Designing a nanobody against a Parcubacteria DUF4325 protein

The binder covers a surface of strands and loops on a DUF4325 domain-containing protein from the Parcubacteria group, where acidic side chains lie among hydrophobic ones. All structures and outcomes here are computer predictions, untested by experiment.

Target: MGKTFIFNKERRGFYERMFRGINFLNFMIIELKKFGLTLTSRDDGREALAAFKPSLNNVSEHETIEIHFSGVNTFSPSWGDEFITPLFQIFGERLILVDMNNLSVQATINLLERIHKIKFNVA

Starting nanobody: QVQLVESGGGLVQPGGRLRLSCAASGFTKPPYRMQWYRQSPGTERELVAAIYLSGGRTDYGDSVKGRFTISRDNAKTTVYLEMNSLKPEDTATYYCSAHLRGKYYWGRGTQVTVSS

The predicted pose of the binder on its target:
Amino acid sequence: MGKTFIFNKERRGFYERMFRGINFLNFMIIELKKFGLTLTSRDDGREALAAFKPSLNNVSEHETIEIHFSGVNTFSPSWGDEFITPLFQIFGERLILVDMNNLSVQATINLLERIHKIKFNVA
Amino acid sequence: QVQLVESGGGLVQPGGRLRLSCAASGFTKPPYRMQWYRQSPGTERELVAAIYLSGGRTDYGDSVKGRFTISRDNAKTTVYLEMNSLKPEDTATYYCSAHLRGKYYWGRGTQVTVSS
């Protein structure tokens, strides 16, 4: 084997038909830049999660959700607290934070960890 | 490039034990999670056990909880599956897998057969 399968929601039906009989891994990648590059409004964060919540039902038991911060210029505690914190409450260790090179992102995630007394999985 | 090589499979009697190993190489960054899946003929792959390499948290499929233990070495290049109290229903090909940046990497599998 050794081959890599990459699944995203836009191509899920295609992969299911193409790979009949293969165990289908339903994990998820959320690219935060698709909500904007300056993520600072609490209300916007709440609405982003609400709009995304129906898609969460597609994640298979035991599979992961990756949050990708690539491309995000500003990320505030208010936005993060309405989007990231509830996802951690649902997924726990299965929530993986990726591409956290931006200092605003690092500062916000560190603050959320302190406020909520939690430790995120950071890649 | 990336390679996952399983070893330790074999034939064992019910109630027996085995230890599977998976050696990972070719990763430039550590995987987020490594795991074991298994598959019997005519069935879909199911998760057996997973370990998150940051923090060391583990997860198990319901059918093996309490009997199997996943662990890793300090260098995070090898993961293990300790399999105790083996049952005929555990007969399957066991696959090592690693998850990194939205990709799952797979080994070629090692056969475990539990039979009288």

Numbering is sequential along each chain, with no antibody scheme. Replacements are always in the binder, and each design is compared with the parent, the best so far.

What does R33L/R57E/D59N do? Computed binding goes down, and no reliable pose emerges. In the parent, CDR1's Arg33 forms a salt bridge with target Glu63 and hydrogen-bonds to the backbone of target His62. In CDR2, Arg57 rests against target Glu93 and Asp59 hydrogen-bonds to His62. Leucine cannot make arginine's polar bonds, and Glu57 could repel Glu93, but these effects cannot be separated.

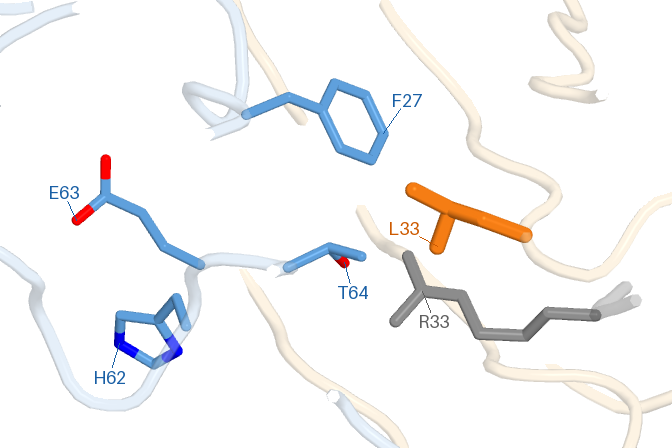
R33L near target His62, Glu63 and Thr64, with the old side chain gray, the new one orange and target residues blue. Each close-up shows one of several predicted models, with close polar atoms joined by dashes; the text follows the consensus of the predictions, so the two can differ.

How does Y32F fare? It lowers computed binding. Tyr32, in CDR1, lies against target Glu66, Ile96, Val98 and Ala123, whereas the phenylalanine design cannot be placed confidently. Only a hydroxyl is removed, which suggests that this group matters, although the parent shows no hydrogen bond from it.

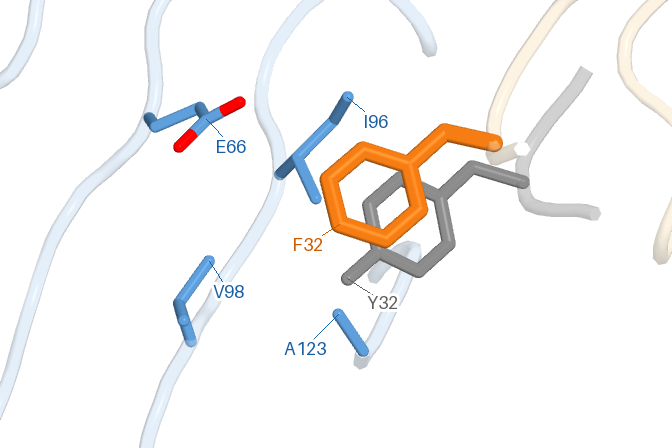
Y32F with target Glu66, Ile96, Val98 and Ala123.

What happens with S54L? Computed binding falls. Ser54 of CDR2 only grazes target Asn121 and Val122, and with leucine the pose is uncertain. A larger, hydrophobic side chain may fit this edge poorly, but such slight contacts explain little.

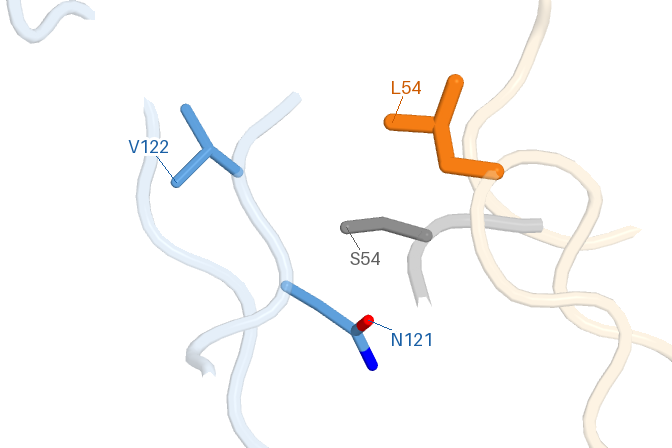
S54L beside target Asn121 and Val122.

And K103P/Y104I/Y105D, all in CDR3? Computed binding goes down, leaving no dependable pose. The parent's Lys103 contacts target Ile6, Tyr105 brushes target Thr4, and Tyr104 sits against target Leu25 and Phe27 while hydrogen-bonding to Glu63. Isoleucine cannot supply that bond and proline restricts the loop, so several causes are possible.

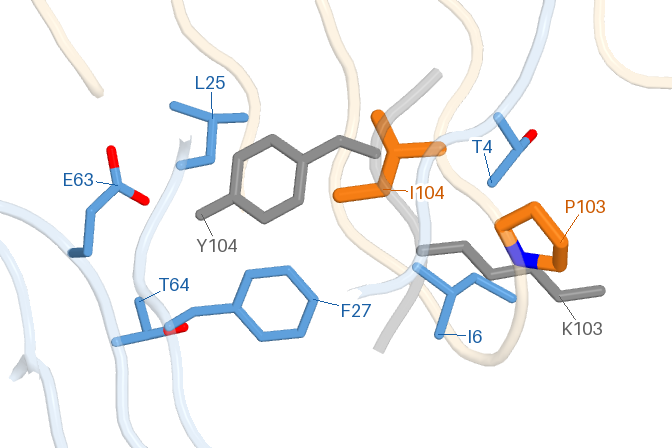
Y104I and K103P laid onto the parent's pose, near target Ile6, Leu25, Phe27 and Glu63.

What comes of R33L/G102W/Y104V? The result is lower computed binding and an unsettled pose. The binder gives up both side chains, Arg33 and Tyr104, that make polar bonds from these positions to target Glu63. It also gains a bulky ring at CDR3's Gly102, whose backbone hydrogen-bonds to target Glu66 in the parent. Any of these could contribute.

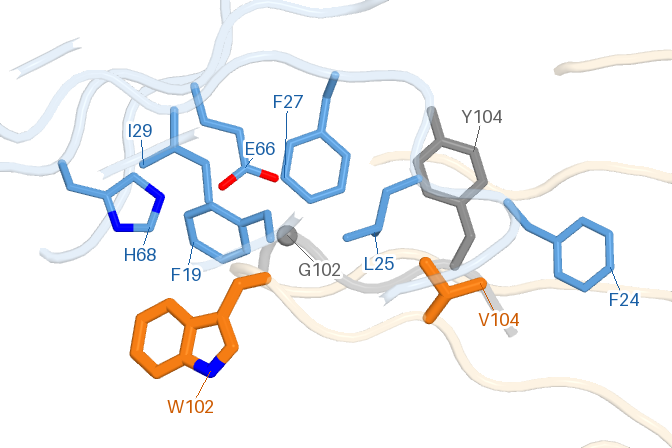
G102W and Y104V with target Leu25, Phe27, Ile29 and Glu66.

What is the effect of Y32S? Computed binding drops, with no trustworthy placement. Serine has a hydroxyl but lacks the ring that lies on target Ile96, Val98 and Ala123. Taken with Y32F, this suggests that neither part of tyrosine is enough alone.

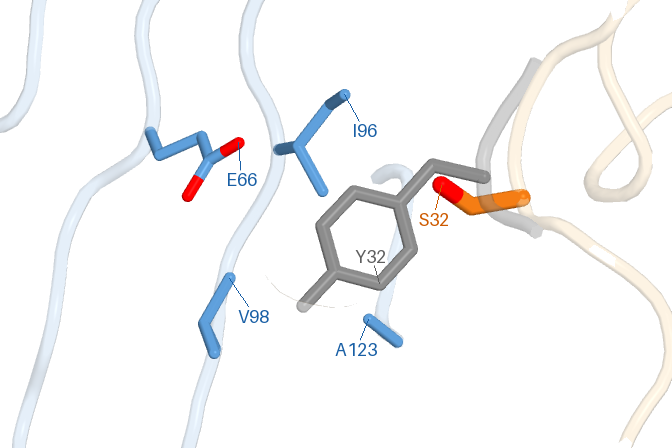
Y32S laid onto the parent's pose, with target Glu66, Ile96, Val98 and Ala123.

How does Y52S compare? Computed binding is lower. Tyr52, in CDR2, leans on target Glu93 and Arg94, while the serine design has no clear pose. A broad ring can cover the carbon portions of these charged side chains, and serine is probably too short to do so.

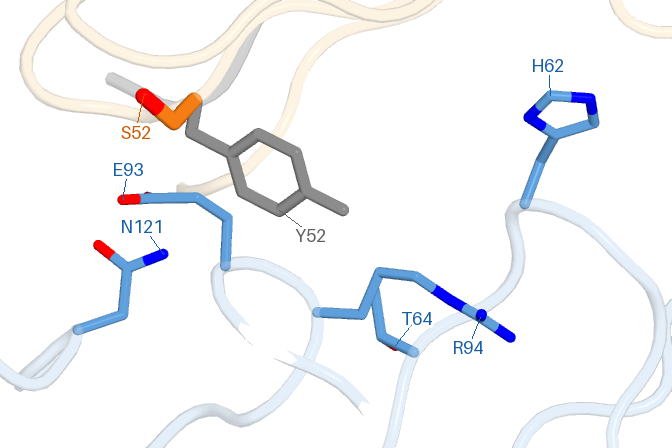
Y52S laid onto the parent's pose, near target Glu93 and Arg94.

What about Y32F/R57Y/Y104W? Computed binding goes down, and the pose is unresolved. The binder loses its positive charge beside target Glu93 and the tyrosine hydroxyl available to target Glu63. Since Y32F is unfavorable alone, little can be inferred about the other two replacements.

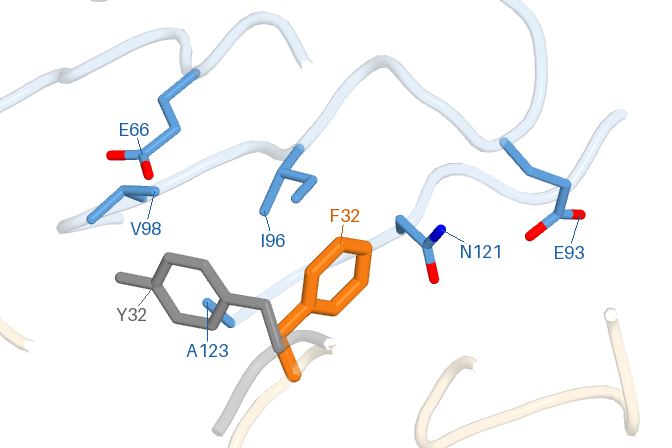
Y32F laid onto the parent's pose, with target Glu66, Ile96, Val98 and Ala123.

What does R57K do? Computed binding goes up, and this design becomes the parent. Lysine rests against target Glu93 as arginine did, keeping a positive charge near the acid. Elsewhere, binder Tyr32 loses its packing against target Glu66. The contacts do not explain the gain.

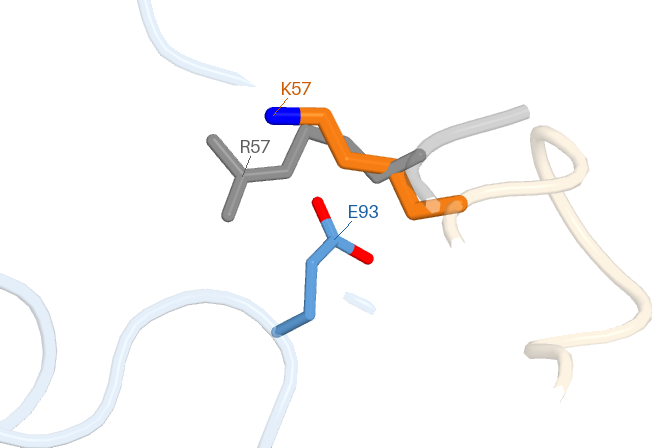
R57K beside target Glu93.

How does R33Q fare? Computed binding falls steeply, with no reliable pose. Arg33 bonds to both the backbone of target His62 and the acidic group of Glu63. Glutamine can donate hydrogen bonds, but it is shorter and neutral, so reach, charge or both may be missing.

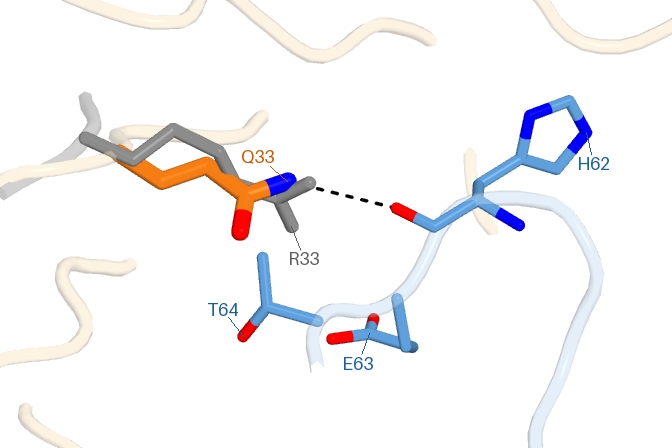
R33Q with target His62, Glu63 and Thr64.

What happens with Y32L? It reduces computed binding and leaves the placement in doubt. Leucine might seem suited to target Ile96, Val98 and Ala123, which Tyr32 covers, yet hydrophobic character alone appears insufficient here.

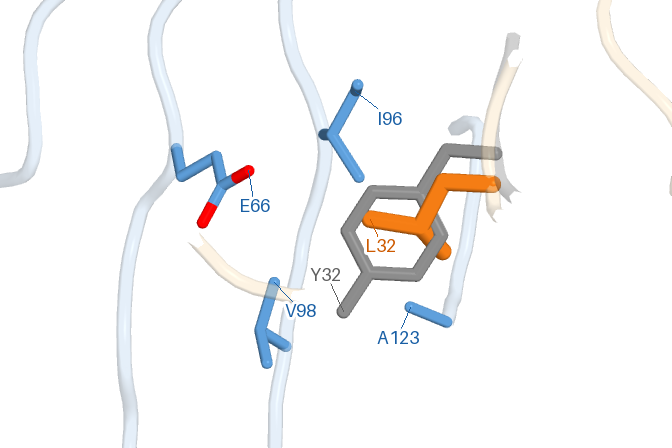
Y32L with target Glu66, Ile96, Val98 and Ala123.

And H99L/K103S/Y104K, in CDR3? Computed binding rises sharply, making this the new parent. His99 hydrogen-bonded to target Thr64 and Glu66; Leu99 instead nestles against Phe27 and Thr64. Lys103 contacted target Ile6, whereas Ser103 only skims Phe27. Tyr104 had a backbone bond and packing with target Phe7, contact with Phe27 and a hydrogen bond to Glu63. Lys104 keeps Phe27 and forms a salt bridge with Glu63, a pairing that suits its carbon chain and charged tip.

The pose shifts too. Binder Tyr32 now hydrogen-bonds to target Thr64 and Glu66, the former partners of His99. Binder Arg33 loses its bridge to Glu63, Tyr52 leaves target Arg94, and Leu4 loses a backbone bond to target Thr4. The credit belongs to the three replacements together.

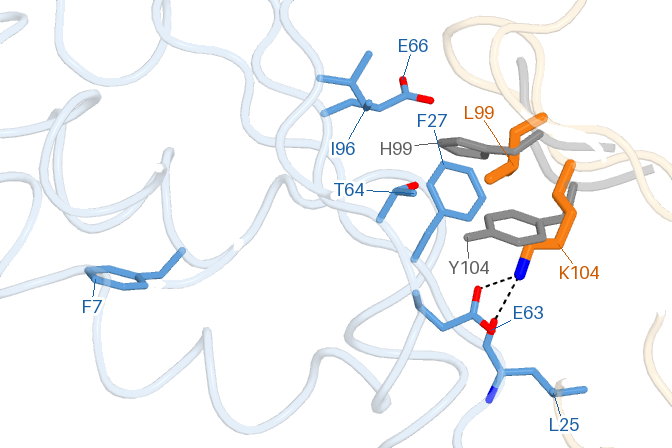
Y104K and H99L with target Phe27, Glu63, Thr64 and Glu66.

What is the effect of K104E? Computed binding goes far down, and no convincing pose remains. Lys104 lay against target Phe27 and paired with Glu63. Reversing its charge removes that salt bridge and would put two acids together, which probably disfavors the parent's arrangement.

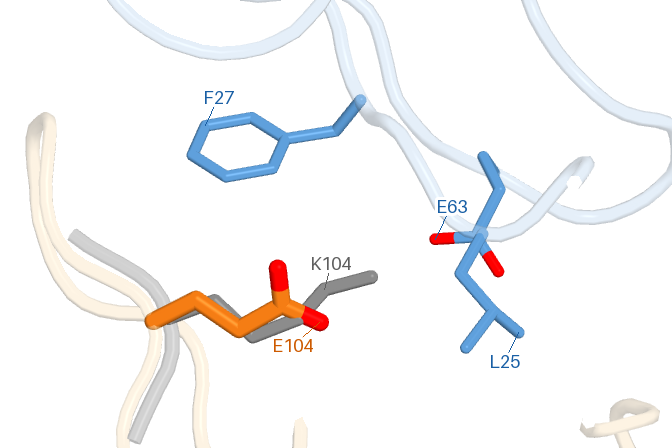
K104E laid onto the parent's pose, with target Leu25, Phe27 and Glu63.

How does R101P compare? Computed binding goes up, so the replacement is carried forward. Arg101, in CDR3, touched target Val98 and formed a salt bridge with target Asp99. Proline gives up the bridge but contacts both Val98 and Ala123. Its compact ring may suit this hydrophobic spot and steady the loop. The gain comes although binder Asp59 no longer packs against target His62, nor binder Leu99 against target Phe27.

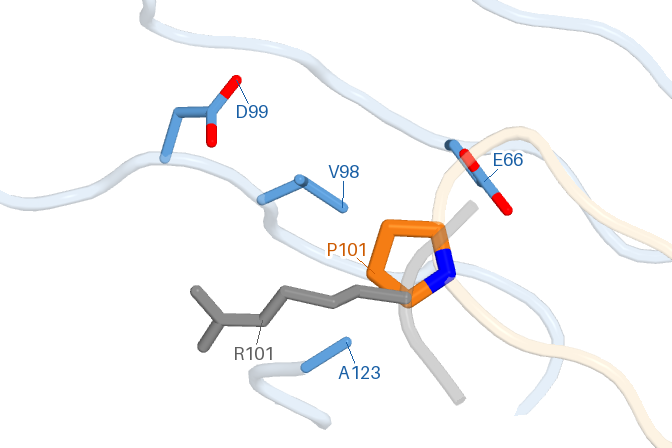
R101P with target Val98, Asp99 and Ala123.

What comes of Y52H? There is a large drop in computed binding. Tyr52 lay against target Glu93, but histidine only brushes Glu93, Ile96 and Asn121. The pose moves, and binder Asp59 regains its packing on target His62. As with serine, the smaller side chain seems unable to fill tyrosine's place.

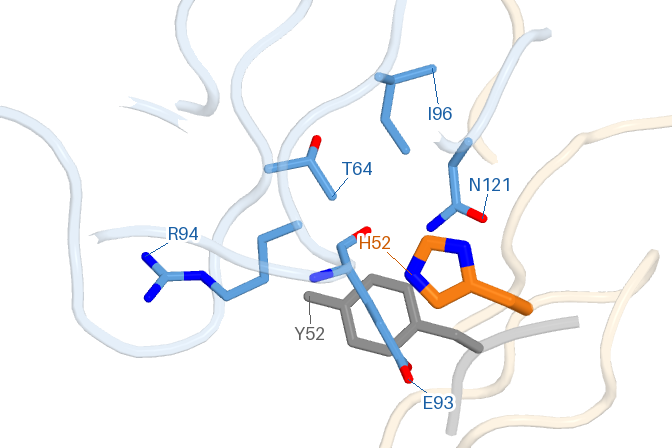
Y52H with target Glu93, Ile96 and Asn121.

What does R33K do? Computed binding goes down sharply. Arg33 hydrogen-bonded to the backbone of target His62 and rested on Thr64. In a shifted pose, lysine hydrogen-bonds to Thr64 instead, and binder Tyr32 loses its own bond to that residue. The charge is preserved, so arginine's reach and broad hydrogen-bonding tip are probably what count.

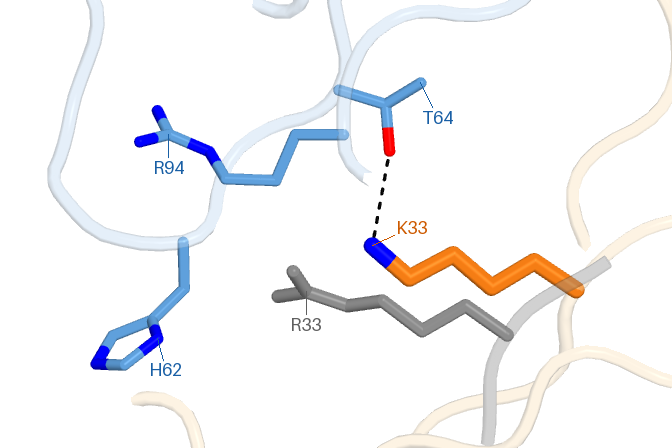
R33K with target His62 and Thr64.

What happens with K104E now that the parent carries Pro101? Computed binding stays about level, and the parent is kept. Lys104's contacts with target Phe27 and Glu63 disappear as the pose shifts. Glu104 lies against target Phe24, Leu25 and Asn26, hydrogen-bonding to the backbones of Leu25 and Asn26 and to the Asn26 side chain, while its own backbone pairs with target Phe7. The binder's framework Tyr37 switches from Glu63 to Asn26. These new partners may offset the lost salt bridge, so the cost of this replacement appears to depend on the parent and the pose available.

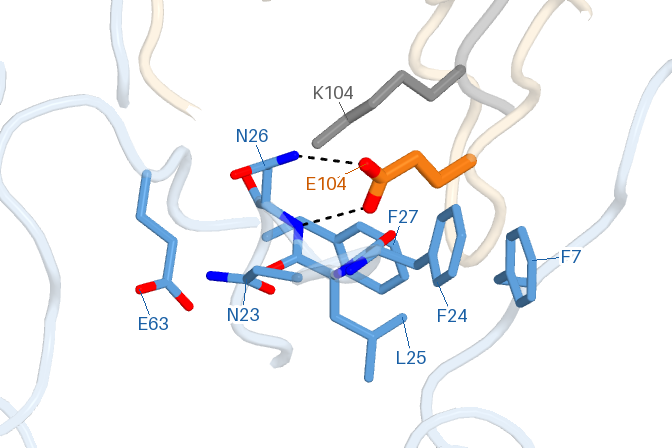
K104E with target Phe7, Phe24, Leu25, Asn26 and Glu63.

The best design overall carries R57K/H99L/R101P/K103S/Y104K. Its computed binding is far above that of the start, and its interface is predicted with confidence.

Final nanobody: QVQLVESGGGLVQPGGRLRLSCAASGFTKPPYRMQWYRQSPGTERELVAAIYLSGGKTDYGDSVKGRFTISRDNAKTTVYLEMNSLKPEDTATYYCSALLPGSKYWGRGTQVTVSS

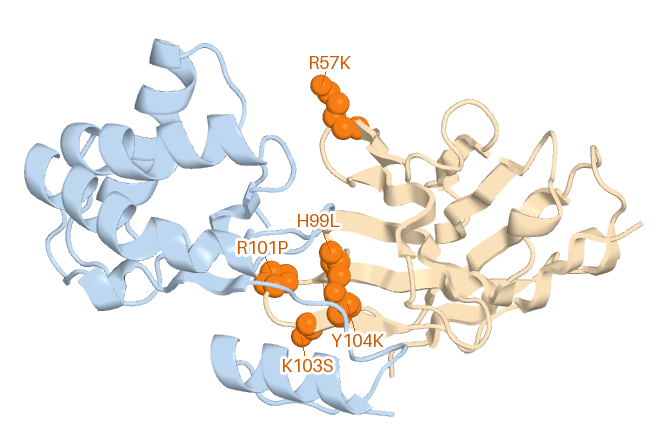
The final complex, with the target pale blue, the binder pale orange and side chains that differ from the start as orange spheres.

For this target, the predictions favor tyrosine at binder position 32, covering target Ile96 and Ala123 while hydrogen-bonding to Thr64 and Glu66, and arginine at 33, reaching the His62 backbone. Beside target Glu93, they favor tyrosine at 52 and lysine at 57. In CDR3, they favor proline at 101 against target Val98 and Ala123, and lysine at 104 between Phe27 and Glu63, though Lys104's gain came together with Leu99 and Ser103. Binder Tyr37, Leu47, Asp59, Gly102 and Trp106 supply further contacts, without having been tested singly.

The predictions argue against smaller side chains at 32 and 52, even phenylalanine at 32, against lysine or glutamine at 33, and against leucine at 54. An acid at 104 is risky, holding level only where the binder finds a different pose.